# Designing a minibinder against a hemerythrin family protein

A helical protein surface poses a problem of mixed chemistry. Nonpolar side chains favor burial, while polar and charged groups need water or a suitable partner, and a binder must accommodate both. Here the target is a hemerythrin family protein from an Acidimicrobiales bacterium, and the binder has 92 residues. All structures and binding outcomes are computed predictions, not measurements.

Target sequence: MAFLDWTTQYDLGVTSMDAQHKALVASMNALHARAEAGAPGDELLRLVDSLADLTQRHFAAEEEHMERIGFPGLTSHKGIHVTLLDKLATHRADVAAKGAPDEKFFAFRRFWLTSHITGIDTKYAEHGAKATVAAAR

Starting binder: MRRRLERLMERVLDDPDNALDLMRAILRLLLRIARRREFDDDDEEERYIRRFKDAAEELYRRGRLDPSDRRFLRAYADYLLDDVRRRARERQ

Here is the predicted structure of the unmutated complex.
């Protein structure tokens, strides 16, 4: 069973961010598949670390994009990113102790990816579209 | 979805074994209703976000949320408050 199927509802219309969001979903699906297969704990932990690196790089790129377009919600959006990285670090410690991610790990990441993209990230996508139209005048 | 949001808001402090799940469900509804522009006005939206934030703080005070969950939920609430207040000013 897949962790999350990508659908067009997650497309922001910002090509680089959409590609990075797809990469995050793919990384989570790979981790989920290996966990369900009973993969060794050290393999699962390496996949969690790879996911953390990808997440950190994505947040940095997303914040640079928001800054470039003058998004007024940048500071509070960065605040959300800090808390998400804190949760991932907490979950990593749990995976290291238990040898595998549990259902709470996947439930949080599924909630985050779906609700954050569709409810929070859409705000900077809408702002960028308006800024582009205003600049063209 | 607004009726469901109200029912969850009324329940969340009274169902401590499911507090985090209920707070996540409330947040998901807040985000969907706001995206769909289905709140009656900005004041209603702000009141629900404040109730959500207050619930997170109260659940934390009662020992029902760990510090990372409290920070996560508060950060979303603060973002949503900032957003709705900015939108309200821009309607001038």
């Amino acid at each position: 069973m897949a962790f999350l199927d990508w659908t067009t509802q997650y497309d922001l219309g910002v090509t680089s961010m959409d590609a990075q969001h797809k990469a995050l979903v793919a990384s989570m699906n790979a981790l989920h598949a290996r966990a369900e297969a009973g993969a060794p704990g050290d393999e699962l932990l390496r996949l969690v670390d790879s996911l953390a690196d990808l997440t950190q790089r994505h947040f940095a790129a997303e914040e640079e994009h928001m800054e470039r377009i003058g998004f007024p919600g940048l500071t509070s959006h960065k605040g959300i990113h800090v808390t998400l990285l804190d949760k991932l670090a907490t979950h990593r410690a749990d995976v290291a102790a238990k040898g595998a991610p549990d259902e709470k790990f996947f439930a949080f990441r599924r909630f985050w990816l779906t609700s954050h993209i569709t409810g929070i990230d859409t705000k900077y996508a809408e702002h960028g579209a308006k800024a582009t139209v205003a600049a063209a005048r | 979805m607004r009726r469901r949001l109200e029912r969850l808001m009324e329940r969340v402090l009274d169902d401590p074994d499911n507090a985090l799940d209920l707070m996540r469900a409330i947040l998901r509804l807040l985000l969907r209703i706001a995206r769909r522009r289905e709140f009656d006005d900005d004041d209603e939206e702000e009141r629900y976000i404040r109730r959500f934030k207050d619930a997170a703080e109260e659940l934390y005070r009662r020992g029902r949320l760990d510090p990372s969950d409290r920070r996560f939920l508060r950060a979303y609430a603060d973002y949503l408050l900032d957003d709705v207040r900015r939108r309200a000013r821009e309607r001038q």

The site is mostly helical. Target I80, L84, F108, F111 and I120 offer nonpolar surface, with H77, D86, K87, H116 and K123 among the polar groups. The binder meets it with helices 2 and 4. Each trial makes replacements in the binder and is compared with the parent, the best design so far.

## Trial 1: R24Y + L31M

The pair is expected to give a weaker binder and is set aside. Binder Y24 lies against target F108 and F111, as arginine did, without bringing a positive charge near target K87. Binder M31, also on helix 2, retains leucine's contacts with target S115, G119 and I120. The contacts do not explain the decline.

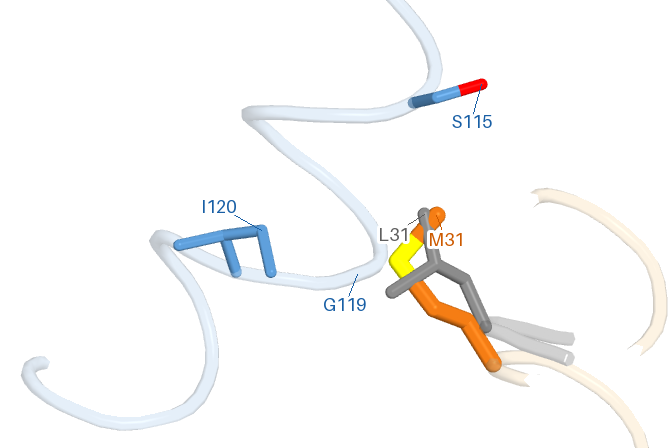
L31M beside target S115, G119 and I120, with the old side chain gray, the new one orange and target residues blue. In every panel, a dashed line is a polar contact in that particular model; only those that persist from model to model count as bonds in the text.

## Trial 2: Y79Q

Predicted affinity is lower, so the parent stands. On helix 4, binder Y79 spans target S76, H77, I80, I120 and K123. Glutamine still reaches the serine and the isoleucines but loses H77 and K123. Because this replacement comes alone, the cost belongs to position 79, probably because a small amide covers less of this broad patch.

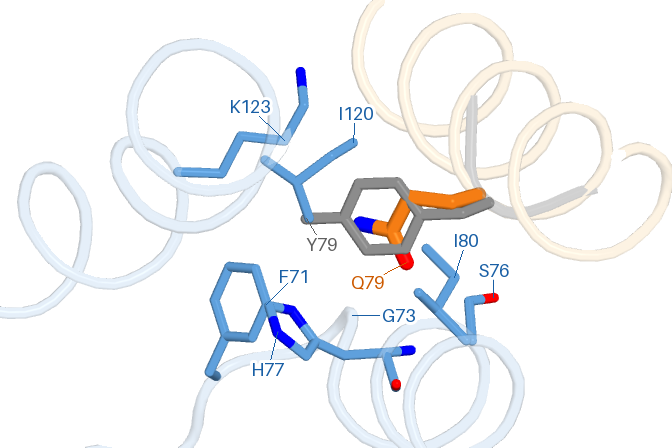
Y79Q with target S76, H77, I80, I120 and K123.

## Trial 3: R35Y + Y79L

This design ranks far lower and is dropped. Binder L79 keeps most of tyrosine's partners but not target K123. Position 35, on helix 2, only grazes the target with either side chain. A new salt bridge from binder D66 to target K87 does not rescue the design, and the loss cannot be divided between the replacements.

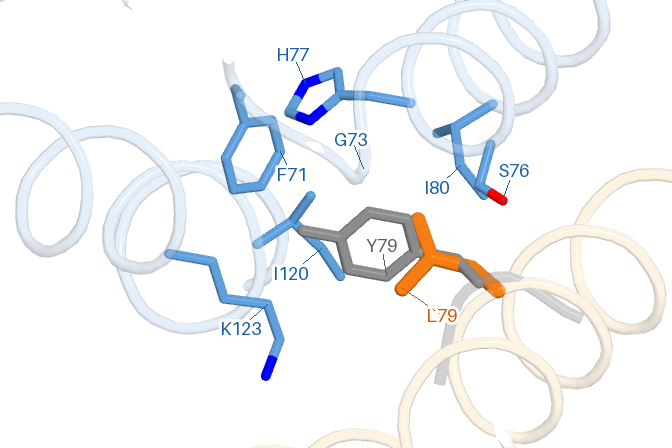
Y79L among target S76, H77, I80, I120 and K123.

## Trial 4: R35E + Y76F

Together these are predicted to weaken binding greatly, and neither is kept. Binder Y76, on helix 4, touches target I80 and I120 and hydrogen-bonds to H116. Phenylalanine lacks the hydroxyl for that bond and rests against target S115 and I120 instead. Binder E35 makes no lasting contact, and binder L31 loses S115 and I120, so the disturbance involves both helices.

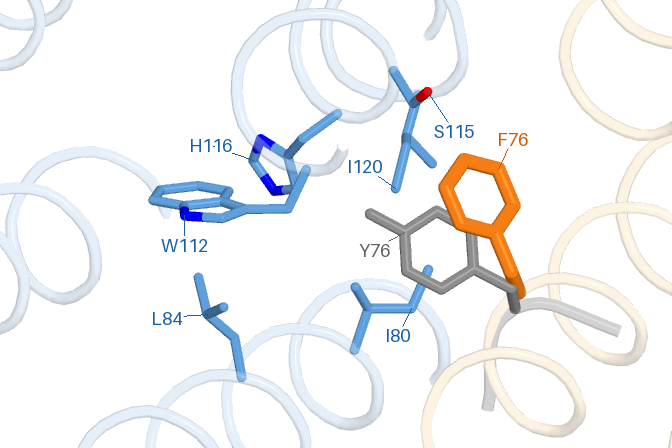
Y76F near target I80, S115, H116 and I120.

## Trial 5: Y79K + R86L

Predicted affinity is about unchanged, and the parent remains. Binder K79 touches target S76, H77, I80 and I120, its long aliphatic stem perhaps standing in for the ring. Binder L86 meets target P72, as arginine did. Binder D83 loses its salt bridge to target K123, while binder D82 gains contact with S76. In this combination, position 79 need not be aromatic.

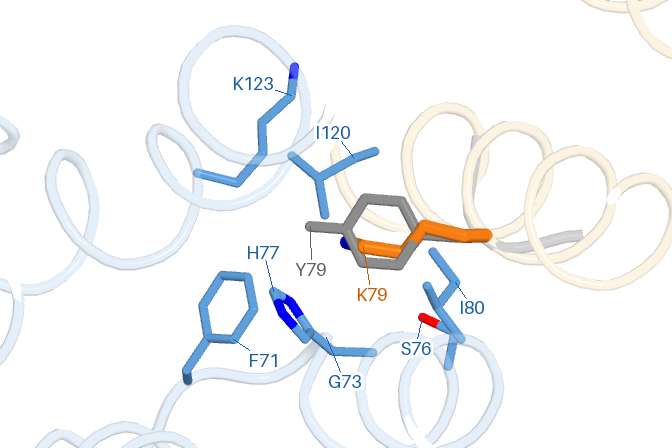
Y79K alongside target S76, H77, I80, I120 and K123.

## Trial 6: S68D + R86L

The result is far inferior by the score and is discarded. Binder S68, on helix 4, only brushes target K87 and T90, whereas aspartate presses against K87 and hydrogen-bonds to T90. Binder L86 again meets target P72. Since R86L was tolerated in trial 5, suspicion falls on D68, perhaps for its proximity to acidic target D86, but no variant isolates it.

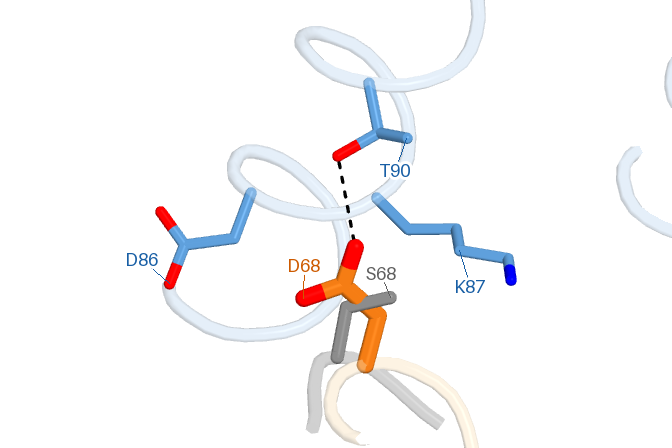
S68D facing target D86, K87 and T90.

## Trial 7: D69P + R71Q

A much weaker binder is expected, so the parent is retained. Salt bridges from binder D69 to target K87 and from binder R71 to target D86 both disappear. The proline makes no lasting contact, and the glutamine rests against target T83. Proline also lacks a backbone amide hydrogen and may disturb helix 4.

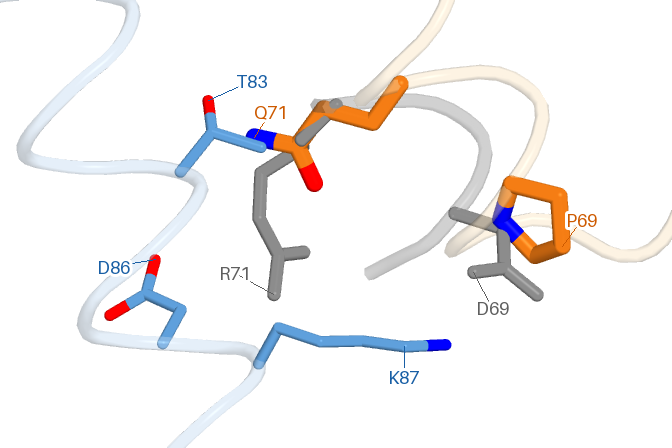
D69P and R71Q with target T83, D86 and K87.

## Trial 8: R24F + D69L

This pair ranks far lower and goes no further. Binder F24 keeps target F111 but loses F108, which binder L69 now touches in place of bridging to K87. Binder Y76 loses target I80 and exchanges its hydrogen bond to H116 for one to the S115 backbone. Although binder D66 picks up target K87, that bridge may be a poor substitute for the one from D69.

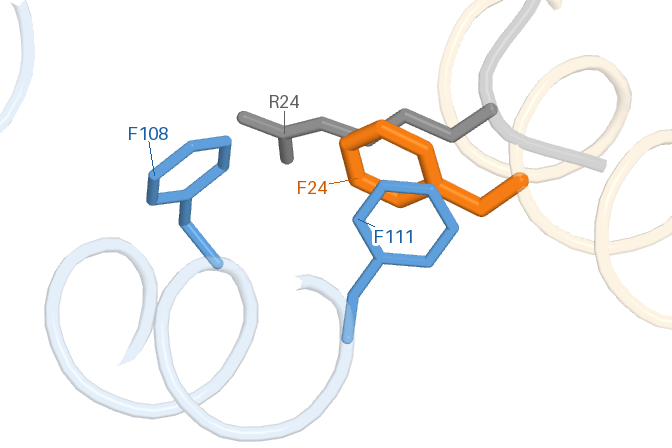
R24F next to target F108 and F111.

## Trial 9: R35Y + Y76F

Predicted affinity is much lower, and the parent is unchanged. Binder F76 keeps target I80 and I120 this time, but again cannot hydrogen-bond to H116. Binder Y35 merely skims target E126, and binder L31 loses target I120. Y76F has now appeared only alongside changes to R35, so their effects remain entangled.

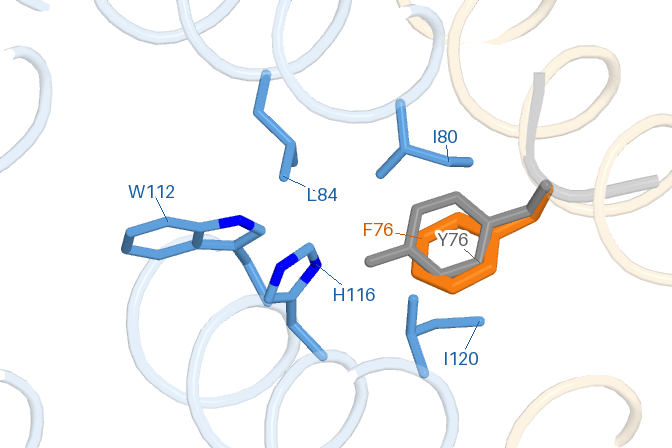
Y76F amid target I80, H116 and I120.

## Trial 10: D66E + Y76L

The design ranks about level with the parent and is not adopted. Binder L76 touches target I80 and I120 without bonding to H116. In a binder loop, the longer E66 forms a salt bridge with target K87, and binder Y79 gains target F71 and a hydrogen bond to H77. These gains may offset the loss, so the bond to H116 appears dispensable in some settings.

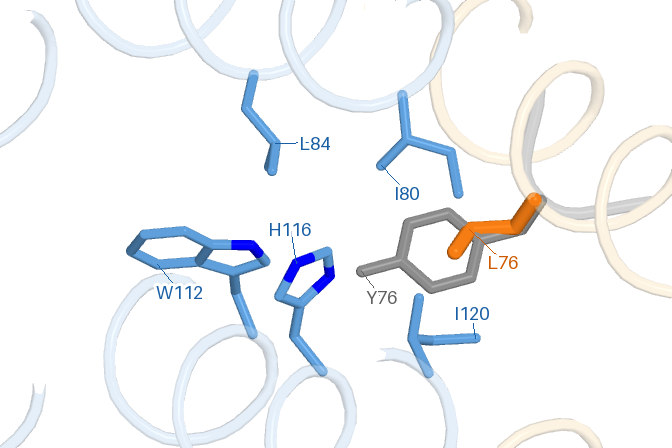
Y76L with target I80, L84, H116 and I120.

## Trial 11: L80I + D82G

These replacements are predicted to weaken binding and are left behind. On helix 4, binder L80 and D82 make only glancing contact with target I120 and S76, respectively, and the new residues lose even that. Binder L31 also loses I120. Glycine and β-branched isoleucine favor helices less than leucine does, so the cost may be partly structural.

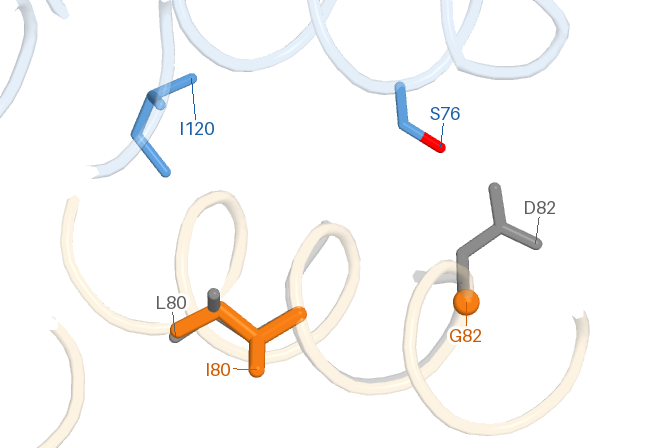
L80I and D82G near target S76 and I120.

## Trial 12: R28K + R35L

The pair is inferior by the score, and the parent stays. On helix 2, binder K28 preserves arginine's contact with target F111 but not its hydrogen bond to T114. Binder L35 stays at the fringe of the site. The missing bond is a plausible cause, although every design so far that replaces R35 also ranks lower.

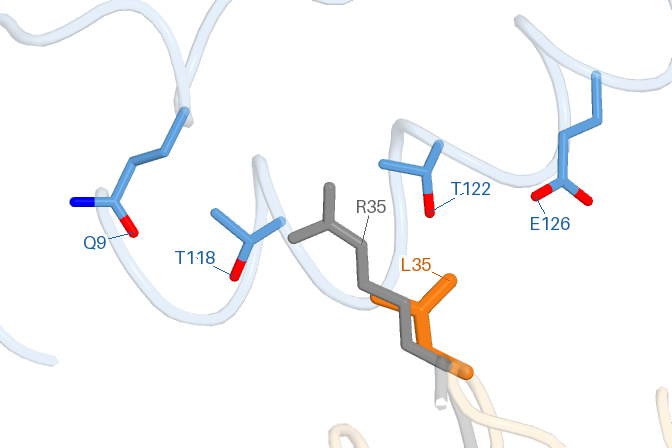
R35L near target Q9, T118, T122 and E126.

## Trial 13: L80N

Predicted affinity is higher, and this design becomes the parent. Binder N80 only grazes target I120, just as leucine did, so its own contacts do not explain the gain. Nearby, binder Y76 now reaches target F111. The smaller, polar side chain may act indirectly, letting helix 4 settle differently against the target.

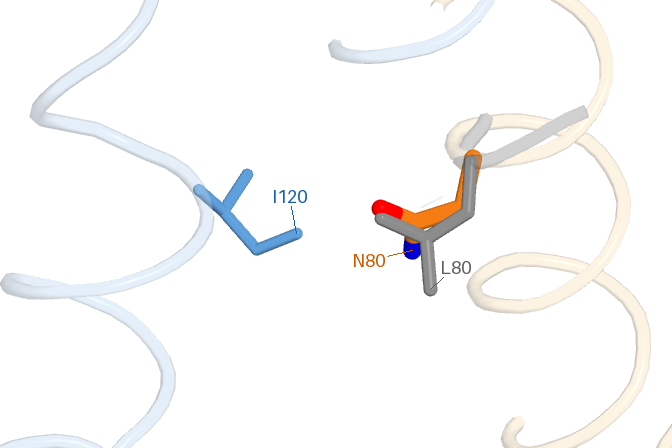
L80N beside target I120.

## Trial 14: A75E + R87G

This design is expected to be a much weaker binder, so the L80N parent stands. Binder A75, on helix 4, fits against target I80 and T83. Glutamate hydrogen-bonds to T83 but loses I80, and may be too large or polar for the spot. Binder G87 removes a positive charge near target K123 but may loosen the helix. Binder Y76 also loses target F111, and binder Y79 loses a hydrogen bond to the I120 backbone.

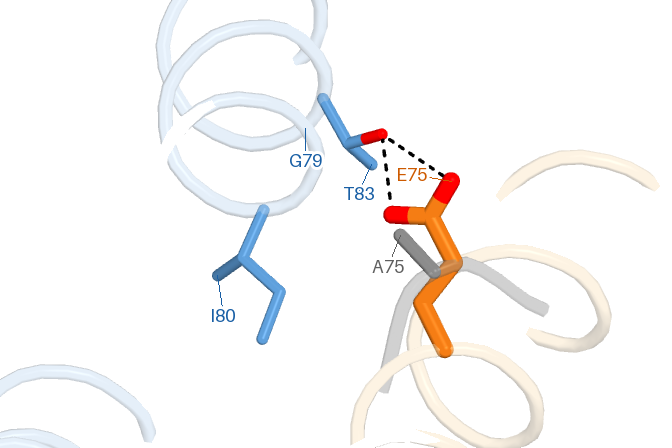
A75E opposite target G79, I80 and T83.

## Trial 15: L27V + L31Q

The pair ranks lower and is not kept. Binder V27 still touches target F111. Binder Q31 gains a hydrogen bond to the target S115 backbone but gives up I120, while binder Y76 loses target I80, F111 and its bond to H116. The new polar contact seems not to repay the lost packing.

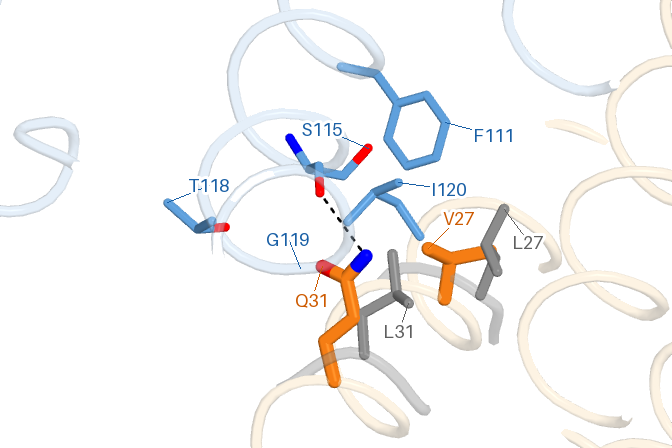
L27V and L31Q with target F111, S115, G119 and I120.

## Trial 16: S68V + F72M

The combination is predicted to strengthen binding and becomes the parent, with N80 retained. Binder V68 rests against target D86 and K87, which serine only brushed. Binder M72, also on helix 4, keeps target L84 and F108 and trades F111 for T83. Binder Y76 gains target L84, while binder R71 loses its salt bridge to D86. Flexible methionine and compact valine may fit more closely, but neither can be credited alone.

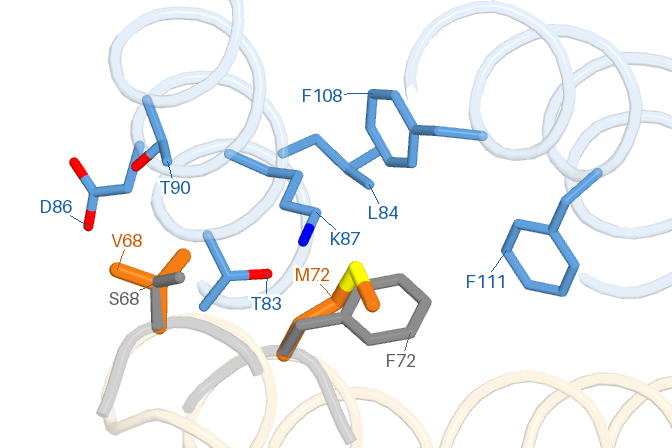
S68V and F72M against target T83, L84, D86, K87, F108 and F111.

## Trial 17: L20E + L31I

Predicted affinity is essentially the same, and the parent remains. On helix 2, binder E20 forms salt bridges with target K87 and K104, where leucine scarcely reached K87. Binder I31 preserves contact with target G119 and I120. Exposed salt bridges compete with water, which may explain the lack of a net gain.

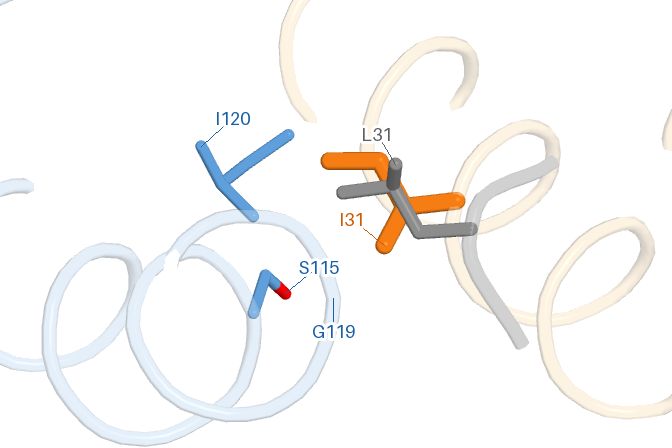
L31I near target S115, G119 and I120.

## Trial 18: R71Q

The ranking hardly moves, so the replacement is not adopted. In this parent, binder R71 only skims target T83 and D86, and glutamine skims T83. This points tentatively to D69P as the costlier change in trial 7, although R71 still had a salt bridge to lose there.

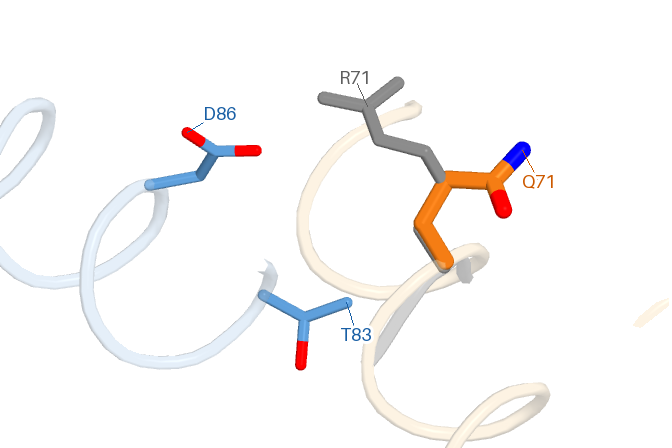
R71Q near target T83 and D86.

## What this target wants from a binder

The best design comes from trial 16 and carries S68V + F72M + L80N. It ranks far higher than the start, and its interface is modelled with confidence.

Final binder: MRRRLERLMERVLDDPDNALDLMRAILRLLLRIARRREFDDDDEEERYIRRFKDAAEELYRRGRLDPVDRRMLRAYADYNLDDVRRRARERQ

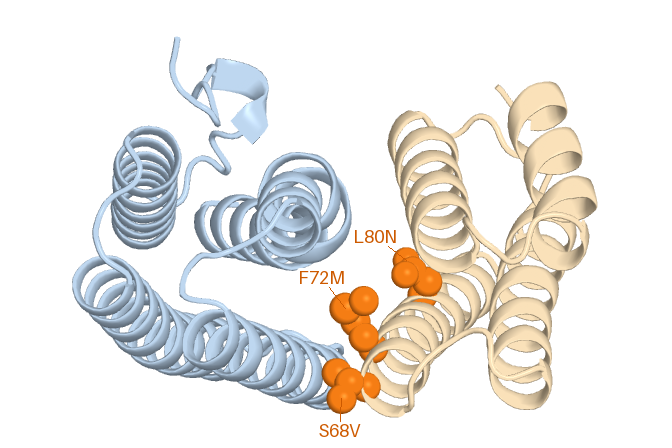
The final complex, with the target pale blue, the binder pale orange and side chains that differ from the start as orange spheres.

The predictions favor a largely nonpolar center built on binder helix 4. Y76 covers target I80, L84, F111 and I120 and hydrogen-bonds to H116, while Y79 spreads from target F71 and H77 to K123. Tyrosine suits both positions, though leucine at 76 and lysine at 79 are tolerated in particular combinations. Small A75 fits against target I80, and V68 with M72 is favored against target D86, K87, L84 and F108. Asparagine is preferred to leucine at binder position 80, despite little direct contact.

On binder helix 2, the predictions favor keeping R24 and L27 against target F111, and an aliphatic residue at 31 against target G119 and I120. Around this center, acidic binder D69 and D83 pair with target K87 and K123, with D69 appearing the harder to spare.

The predictions disfavor glutamine at binder position 79. With less certainty, because the changes came in pairs, they also disfavor replacing R24, R35 or D69, phenylalanine at 76, acids at 68 or 75, and glycine or proline in helix 4. They favor close fit across the center over simply adding hydrogen bonds or salt bridges at its edge.